A tyrosine near the end of the target's last helix is the landmark of this site: in the starting model, a phenylalanine, a histidine and a glutamate from the binder all gathered around its ring. The target was a Knr4/Smi1-like domain-containing protein from Flavobacterium, possibly a single domain of it, and the binder was a 66-residue minibinder with two helices.

Target sequence: MEIEYLQKLKDNPERYPKDREFRFGIKGISIDEIQDLEKLYNNGNHFPKCLRELLFLSGEYSYTFDYGISDSQKEMQEMFREYLEEKGRVIFKPYYIIEVYDGYQFFFVYLDEGDDPQIYEAHPGSSSGAWIRSLGRTIKEYVEFYIDNMKKYGDNFN

Starting binder sequence: MRELERILRAQLDEIGELFQAIYELGIEPSDEFQFHLREAMRDLQRELRAARRARRRRDRRRRRRR

Folding the sequences together gives this model.
């Protein structure tokens, strides 16, 4: 897959190469698995290009977005879509969940907002009527922001 | 293993409640605070995922012996 948006993630495949016992990298999923997700969640239309790149580079595991305790992208989608339903919440356009915080909140994108869509944060358990807010960054912007912060703050205690 | 998973889950729930409280209060934390809090949550989730995967592998092996 040609990388147009997430070159910085491709160039930084390791979060911290060392001083902690636990090491993190990125590992992608296949184009076939991406196409299966597109069939399930976007009526067979391609996801935004940046989302396709995110999944291809880091859809199995990633240090920039966390998929919770799920064993696959599909499992993550099913679990948190079910959680929305349990809370009586509805997202009225095609969307894809890109990060989860187990039981409480998640990041998602709309699938019709261009190739590098805006990230939204959802709090389905919130008592407020405004349970979705913009994160203020696109997928590319957030990934680059996270990598920069990792380099700036990640070793503050060493 | 089940005790470790339970403890990790409890820590994730506490961090999640903190994020929820910050959101509901309209507080805007510094970039540094947010980075470290998200890093802590992600580390806990990765440990829980690893523990869950190891348990699932053992359970599948035990069933094959029957």
């Amino acid at each position: 897959m040609e990388i147009e948006y997430l070159q910085k993630l491709k160039d930084n495949p390791e979060r911290y190469p060392k001083d902690r016992e636990f090491r993190f990298g990125i590992k992608g999923i296949s184009i076939d698995e991406i196409q299966d997700l597109e069939k399930l969640y976007n009526n067979g239309n391609h996801f935004p290009k940046c989302l396709r790149e995110l999944l291809f580079l880091s859809g199995e595991y990633s240090y920039t977005f966390d998929y919770g305790i799920s064993d696959s992208q599909k499992e993550m989608q099913e679990m948190f879509r079910e959680y929305l339903e349990e809370k009586g919440r509805v997202i009225f356009k095609p969307y894809y969940i890109i990060e989860v915080y187990d039981g409480y909140q998640f990041f998602f994108v709309y699938l019709d907002e261009g190739d590098d869509p805006q990230i939204y944060e959802a709090h389905p358990g919130s008592s407020s009527g405004a349970w979705i807010r913009s994160l203020g960054r696109t997928i590319k912007e957030y990934v680059e922001f996270y990598i920069d912060n990792m380099k700036k703050y990640g070793d503050n205690f060493n | 293993m089940r005790e470790l998973e339970r403890i990790l889950r409890a820590q994730l729930d506490e961090i999640g409640e903190l994020f929820q409280a910050i959101y509901e209060l309209g507080i805007e934390p510094s970039d540094e605070f947010q980075f470290h809090l998200r890093e802590a949550m992600r580390d806990l989730q990765r440990e829980l995922r690893a523990a869950r995967r190891a348990r699932r592998r053992r359970d599948r092996r035990r069933r094959r012996r029957r």

The structures and every gain or loss in binding described here came from computation, with nothing measured.

That landmark was the target's Tyr153. From there, the binder's second helix ran past the target's Tyr146 and Tyr101 to a loop carrying Asp66, Ile69 and Asp71. The binder's first helix lay near the target's Asp102, Tyr104 and His123. Each variant was made from the parent sequence, meaning the best design up to that point, and was compared with it. All mutations were in the binder.

## Variant 1: Leu12→Ile

Leu12, in the binder's first helix, only grazed the target's Tyr104. With isoleucine there, the design came out ahead in the prediction and became the parent sequence.

Ile12 made just a glancing contact with the target's Asp102, which does not explain the gain. Elsewhere, the binder's Phe19 settled against the target's Tyr101, its His36 met Phe157, and its Arg49 paired with Asp71, while salt bridges to the target's Glu60 and Glu75 disappeared. The branched side chain may have adjusted how the helices sat.

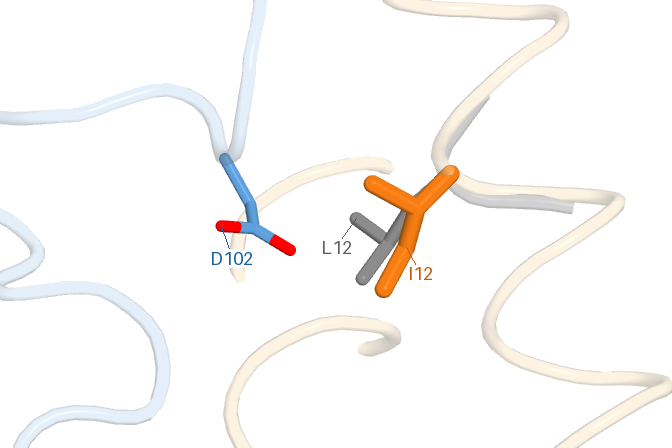
Leu12→Ile beside the target's Asp102, with the old side chain in gray, the new one in orange and target residues in blue. Throughout, dashed lines are the polar contacts of just the one model drawn; a bond that most other predictions lack is treated as absent in the text.

## Variant 2: Glu17→Lys

Glu17, also in the first helix, rested against the target's Tyr104. Reversing its charge was predicted to be neutral, and the parent sequence stayed. Lys17 held no lasting contact with the target, suggesting that the original one contributed little.

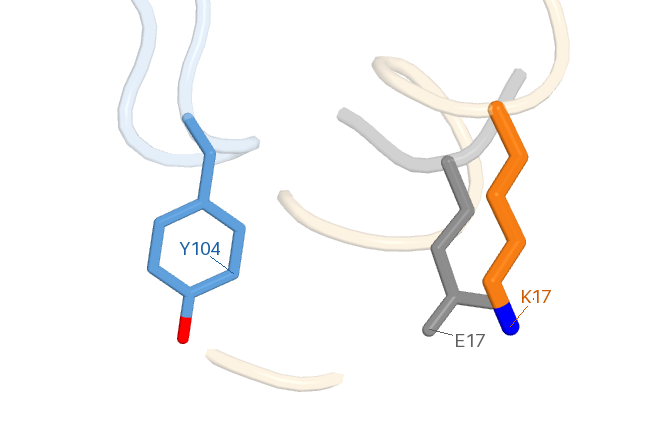
Glu17→Lys beside the target's Tyr104.

## Variant 3: Glu39→Ala

In the second helix, Glu39 formed a salt bridge with the target's Arg15 and a hydrogen bond with its Tyr146. The alanine variant ranked lower and was dropped.

Ala39 merely brushed Tyr146, and farther along the helix the binder's Arg49 lost its bonds to the target's Ser70 and Asp71. A methyl group can neither pair with arginine nor accept a hydrogen bond, which probably accounts for the cost.

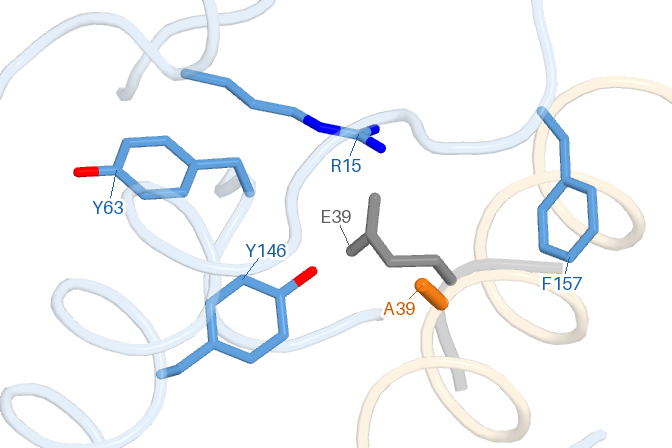
Glu39→Ala with the target's Arg15, Tyr63, Tyr146 and Phe157.

## Variant 4: Glu24→Ser

Glu24, in the first helix, was hydrogen-bonded to Ser126 in a target loop. The predicted effect of serine was negative, so glutamate was kept. Ser24 had no stable contact with the target. Although serine can form hydrogen bonds, it probably lacked the reach or the charge to hold this loop.

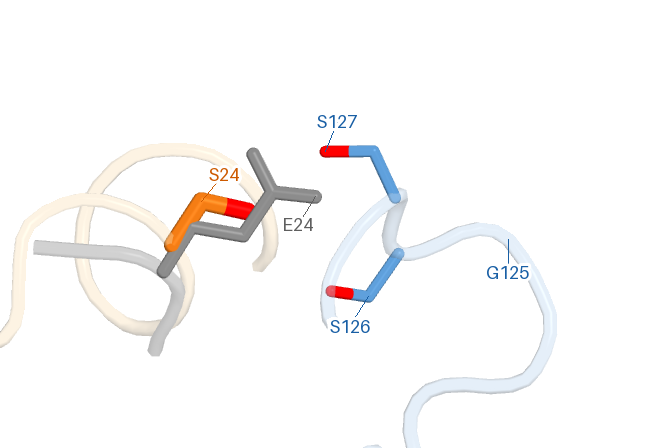
Glu24→Ser near the target's Gly125, Ser126 and Ser127.

## Variant 5: Glu28→Val

Glu28 sat in the loop between the binder's helices, with no persistent target contact. Valine ranked about level with it and was not adopted. Val28 found no partner either, as one might expect for a position outside the interface.

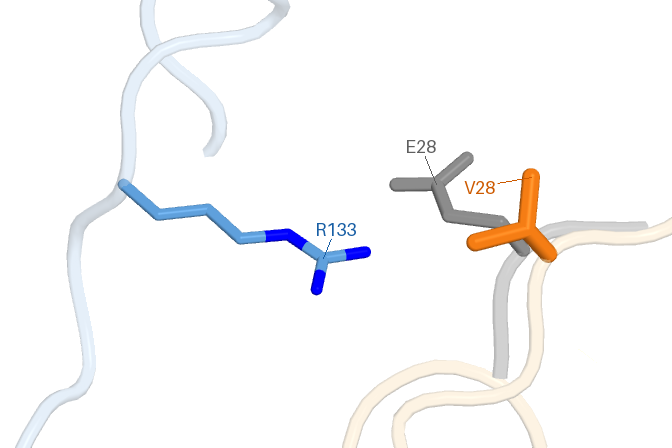
Glu28→Val, shown with the target's Arg133.

## Variant 6: Arg53→Tyr

Arg53, well along the second helix, made a salt bridge with the target's Asp71. Tyrosine was predicted to destabilize the complex and was discarded. The variant could not be placed reliably on the target, so its contacts are unknown. Losing the positively charged guanidinium group opposite the aspartate is a plausible cause.

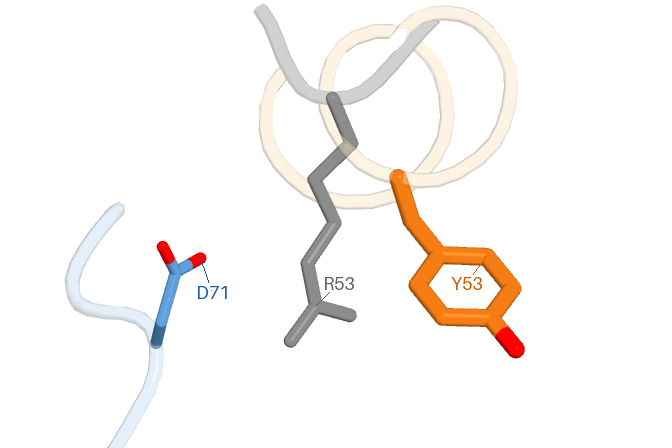
Arg53→Tyr with the target's Asp71.

## Variant 7: Glu39→Leu

Here leucine replaced the binder glutamate that linked the target's Arg15 and Tyr146. The design came out behind in the prediction, and Glu39 remained. No trustworthy binding arrangement emerged. Since both a small and a larger nonpolar residue had fallen short, the position seemed to need the carboxylate itself, with bulk being no substitute.

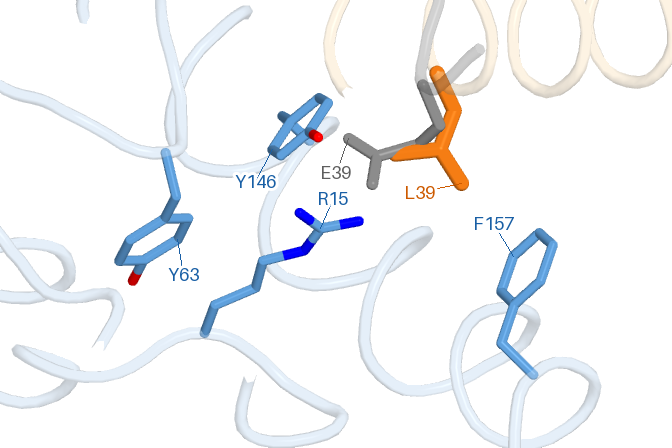
Glu39→Leu with the target's Arg15, Tyr63, Tyr146 and Phe157.

## Variant 8: Leu48→Asp

Leu48, in the second helix, lay against the target's Ile69. Aspartate was predicted to be deleterious and was not carried forward. Its binding mode was uncertain, but a short, charged side chain is a poor match for isoleucine, and shielding a carboxylate from water there would probably be costly.

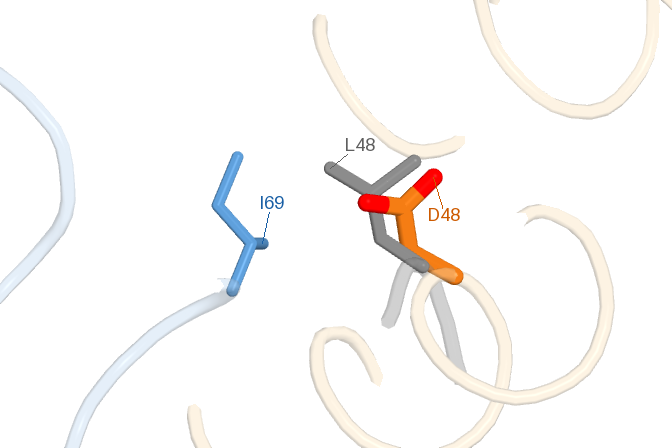
Leu48→Asp near the target's Ile69, with the variant laid onto the earlier design's pose.

## Variant 9: Glu17→Thr

Threonine was the next replacement for the binder's Glu17, the neighbor of the target's Tyr104. The predicted effect was negligible, leaving the parent sequence in place. The shorter Thr17 only skimmed the ring, again implying that close contact was dispensable here.

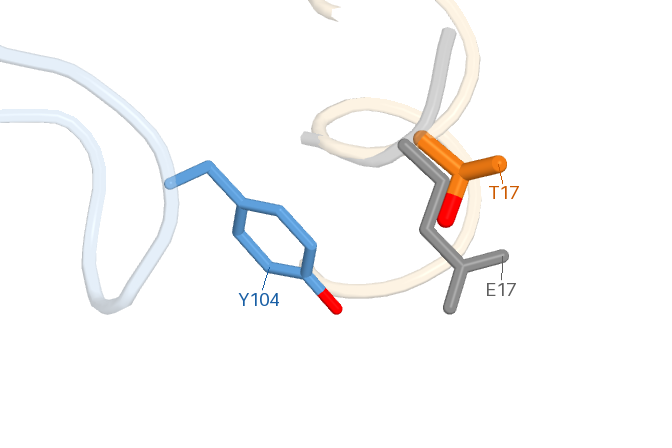
Glu17→Thr beside the target's Tyr104.

## Variant 10: Arg38→Pro and Arg56→Tyr

Both mutations fell in the second helix, where Arg38 hydrogen-bonded to the target's Tyr142 and Arg56 formed a salt bridge with its Asp71. The double variant ranked far lower, and neither mutation was kept.

The model gave no dependable placement. Proline lacks the backbone NH that a helix relies on and may have distorted it, while tyrosine removed a charge facing Asp71. Neither was tested alone, so the loss cannot be assigned to one.

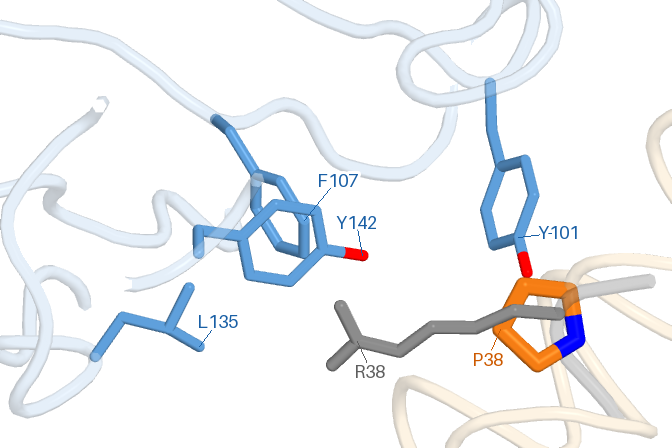
Arg38→Pro with the target's Tyr101, Phe107, Leu135 and Tyr142.

## Variant 11: Asp31→Asn

Near the start of the second helix, Asp31 leaned on the target's Phe145. Asparagine had a negative predicted effect and was set aside. With the variant's position on the target unresolved, no contacts could explain the result. The two residues are almost the same size, which hints that the negative charge mattered.

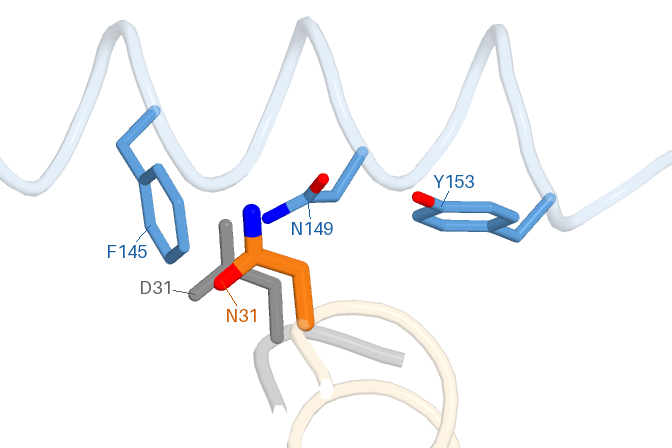
Asp31→Asn with the target's Phe145, Asn149 and Tyr153.

## Variant 12: Glu17→Val

This mutation put a nonpolar residue in place of the binder's Glu17, next to the target's Tyr104. The ranking was essentially unchanged, and so the parent sequence stood. Val17 made only slight contact with the tyrosine. With lysine, threonine and valine all tolerated, this position appeared indifferent to charge and polarity.

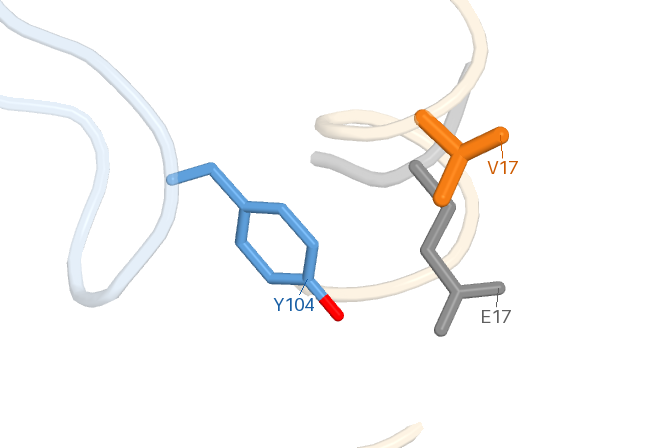
Glu17→Val beside the target's Tyr104.

## Variant 13: Phe19→Tyr

From the first helix, Phe19 pressed against the target's Tyr101 and Gln105. Adding a hydroxyl was predicted to be neutral, and phenylalanine was retained. Tyr19 still met Tyr101, though no longer Gln105, and formed no hydrogen bond to the target. The ring common to both residues probably did the useful work.

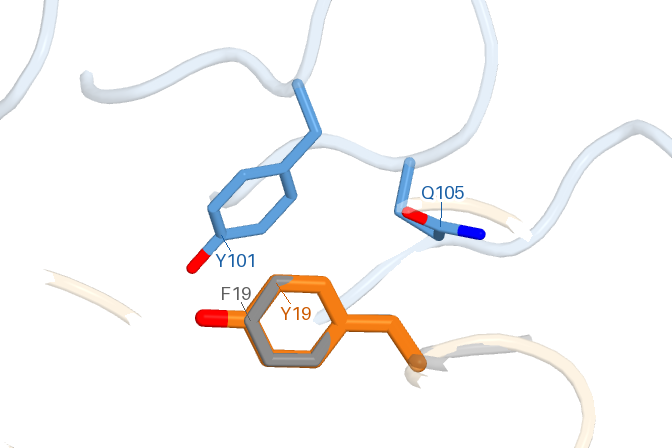
Phe19→Tyr with the target's Tyr101 and Gln105.

## Variant 14: Asp31→Glu

The binder's Asp31, resting on the target's Phe145, was lengthened by a methylene group. This variant came out far ahead in the prediction and became the parent sequence.

Glu31 kept the Phe145 contact and also lay along the target's Asn149 and Tyr153, forming a salt bridge with Lys152 and a hydrogen bond with Tyr153. The extra length apparently carried the carboxylate to partners that aspartate could not reach. Together with the asparagine result, this suggested a need for both charge and length.

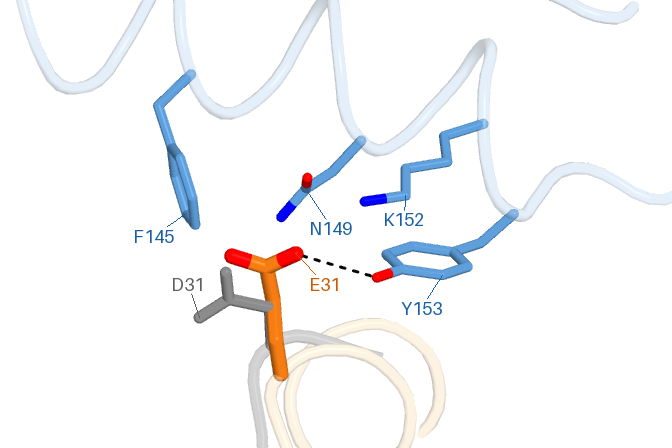
Asp31→Glu with the target's Phe145, Asn149, Lys152 and Tyr153.

## Variant 15: Tyr23→Trp and Arg49→Gln

In the first helix, Tyr23 nestled against the target's His123, Ser126, Trp131 and Arg133 and hydrogen-bonded to the backbone of Ala130. In the second, Arg49 touched the target's Ile69, bonded to the backbone of Ser70 and paired with Asp71. Together the mutations were predicted to be beneficial, and both entered the parent sequence.

Trp23 kept His123, Trp131 and Arg133, extended to Glu121 and Ile132, and hydrogen-bonded to Ser126 instead of Ala130. Gln49 preserved the Ile69 and Ser70 contacts but gave up the salt bridge. The broader indole ring may have covered its patch better, though neither mutation can be credited alone.

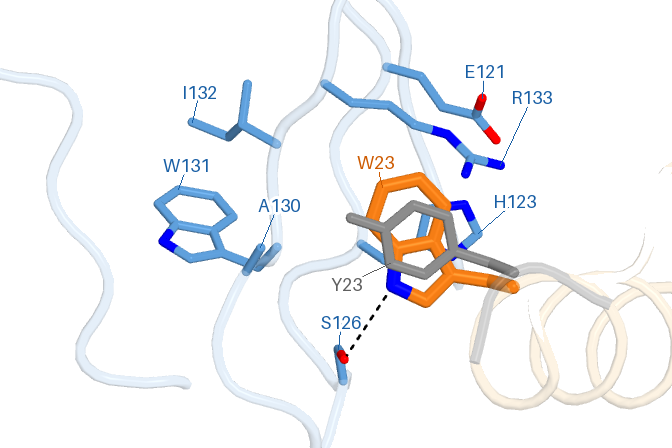
Tyr23→Trp with the target's Glu121, His123, Ser126, Ala130, Trp131, Ile132 and Arg133.

## Variant 16: Glu24→Gln

By now the binder's Glu24 was hydrogen-bonded to the target's Ser126, Ser127 and Ser128, including the backbone of the latter pair. Glutamine was predicted to destabilize the complex greatly, and glutamate stayed.

Gln24 hardly reached Ser127, and hydrogen bonds from the binder's Arg9, Asp13 and Trp23 were also lost. Glutamine matches glutamate in length, so the loop probably favored a charged acceptor for its hydroxyl and backbone NH groups. That would fit the serine result too.

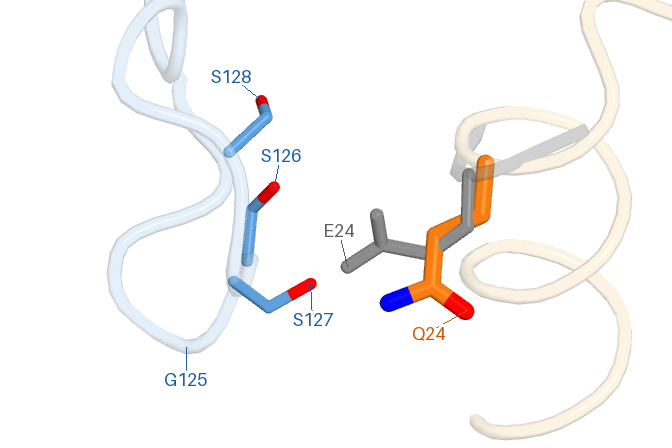
Glu24→Gln with the target's Gly125, Ser126, Ser127 and Ser128.

## Variant 17: Met41→Gln

Met41, midway along the second helix, lay on the target's Tyr101. The predicted effect of glutamine was strongly negative, and it was rejected.

Gln41 still touched Tyr101, so that contact alone does not explain the drop. However, the binder's Phe19 left the same ring, and its Arg9 and Asp13 lost hydrogen bonds, despite new salt bridges elsewhere. A polar amide may have unsettled a nonpolar cluster involving both helices.

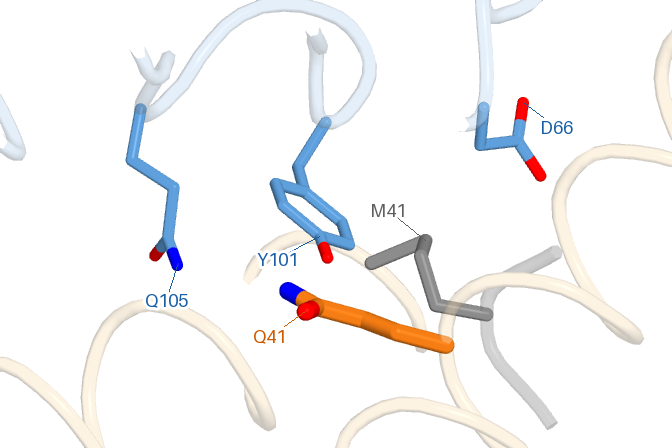
Met41→Gln with the target's Asp66, Tyr101 and Gln105.

## Variant 18: Glu47→Phe

Glu47, in the second helix, touched the target's Phe22 and sat near the like charge of its Glu21. With phenylalanine the design fell far behind in the prediction, so the parent sequence was retained.

Phe47 did not stack on Phe22 or hold any other target contact. Distant contacts made by the binder's Arg9, Asp13 and Phe19 also vanished, hinting at a wider shift. The local contacts do not account for so large a loss.

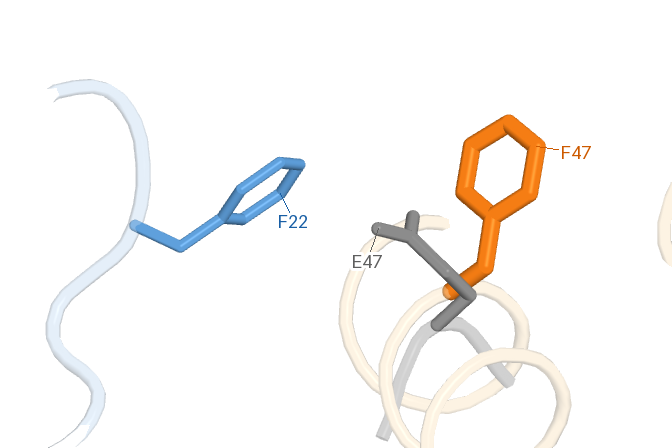
Glu47→Phe with the target's Phe22.

## Variant 19: Arg53→Lys

This mutation kept the positive charge of the binder's Arg53, the salt-bridge partner of the target's Asp71. It ranked lower, and arginine remained. Lys53 made only marginal contact with Asp71. As tyrosine had also cost ground, the reach and shape of the guanidinium group seemed to matter, beyond charge alone.

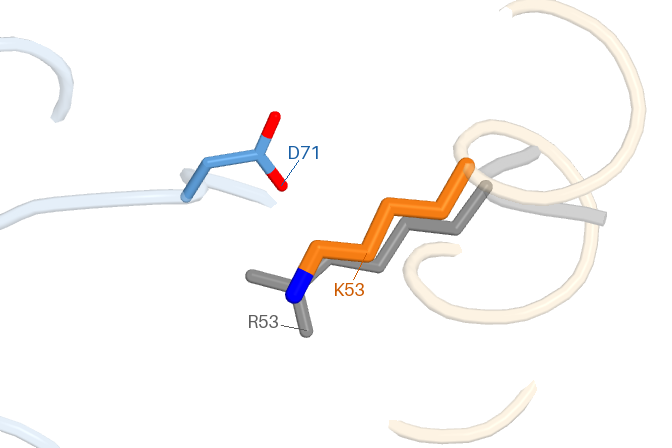
Arg53→Lys with the target's Asp71.

## What the target wants from a binder

The best design was variant 15, carrying Leu12→Ile, Tyr23→Trp, Asp31→Glu and Arg49→Gln. It ranked far higher than the starting binder, and its interface was predicted with confidence.

Final binder sequence: MRELERILRAQIDEIGELFQAIWELGIEPSEEFQFHLREAMRDLQRELQAARRARRRRDRRRRRRR

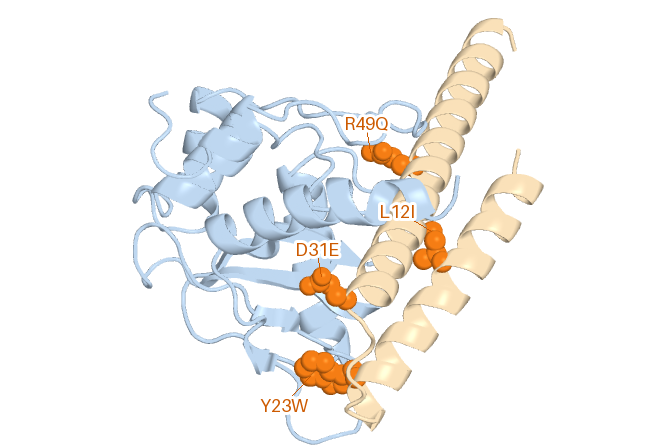
The final complex, with the target in pale blue, the binder in pale orange and side chains that differ from the start as orange spheres.

The predictions favored glutamate at binder position 31, reaching the target's Lys152 and Tyr153; at 24, holding the serine loop; and at 39, linking Arg15 and Tyr146. They preferred arginine at 53, opposite Asp71, and nonpolar side chains at 41 and 48, against Tyr101 and Ile69. Either phenylalanine or tyrosine served at 19. Isoleucine was favored at 12, and tryptophan at 23 was supported only together with glutamine at 49.

The binder's Phe35, set among the target's Tyr146, Met150 and Tyr153, and its Arg42 and Gln45, bonded to the target's backbone, also looked central in the models, but were never varied. Binder positions 17 and 28 tolerated the replacements tried.

The predictions argued against neutralizing or shortening the key glutamates, trading Arg53 for lysine or tyrosine, putting polar groups at 41 or 48, and placing phenylalanine at 47. Proline within the second helix was also suspect, though tested only alongside another mutation. Overall, they favored side chains long enough to bring the appropriate charged group to its partner, with nonpolar contacts preserved in between.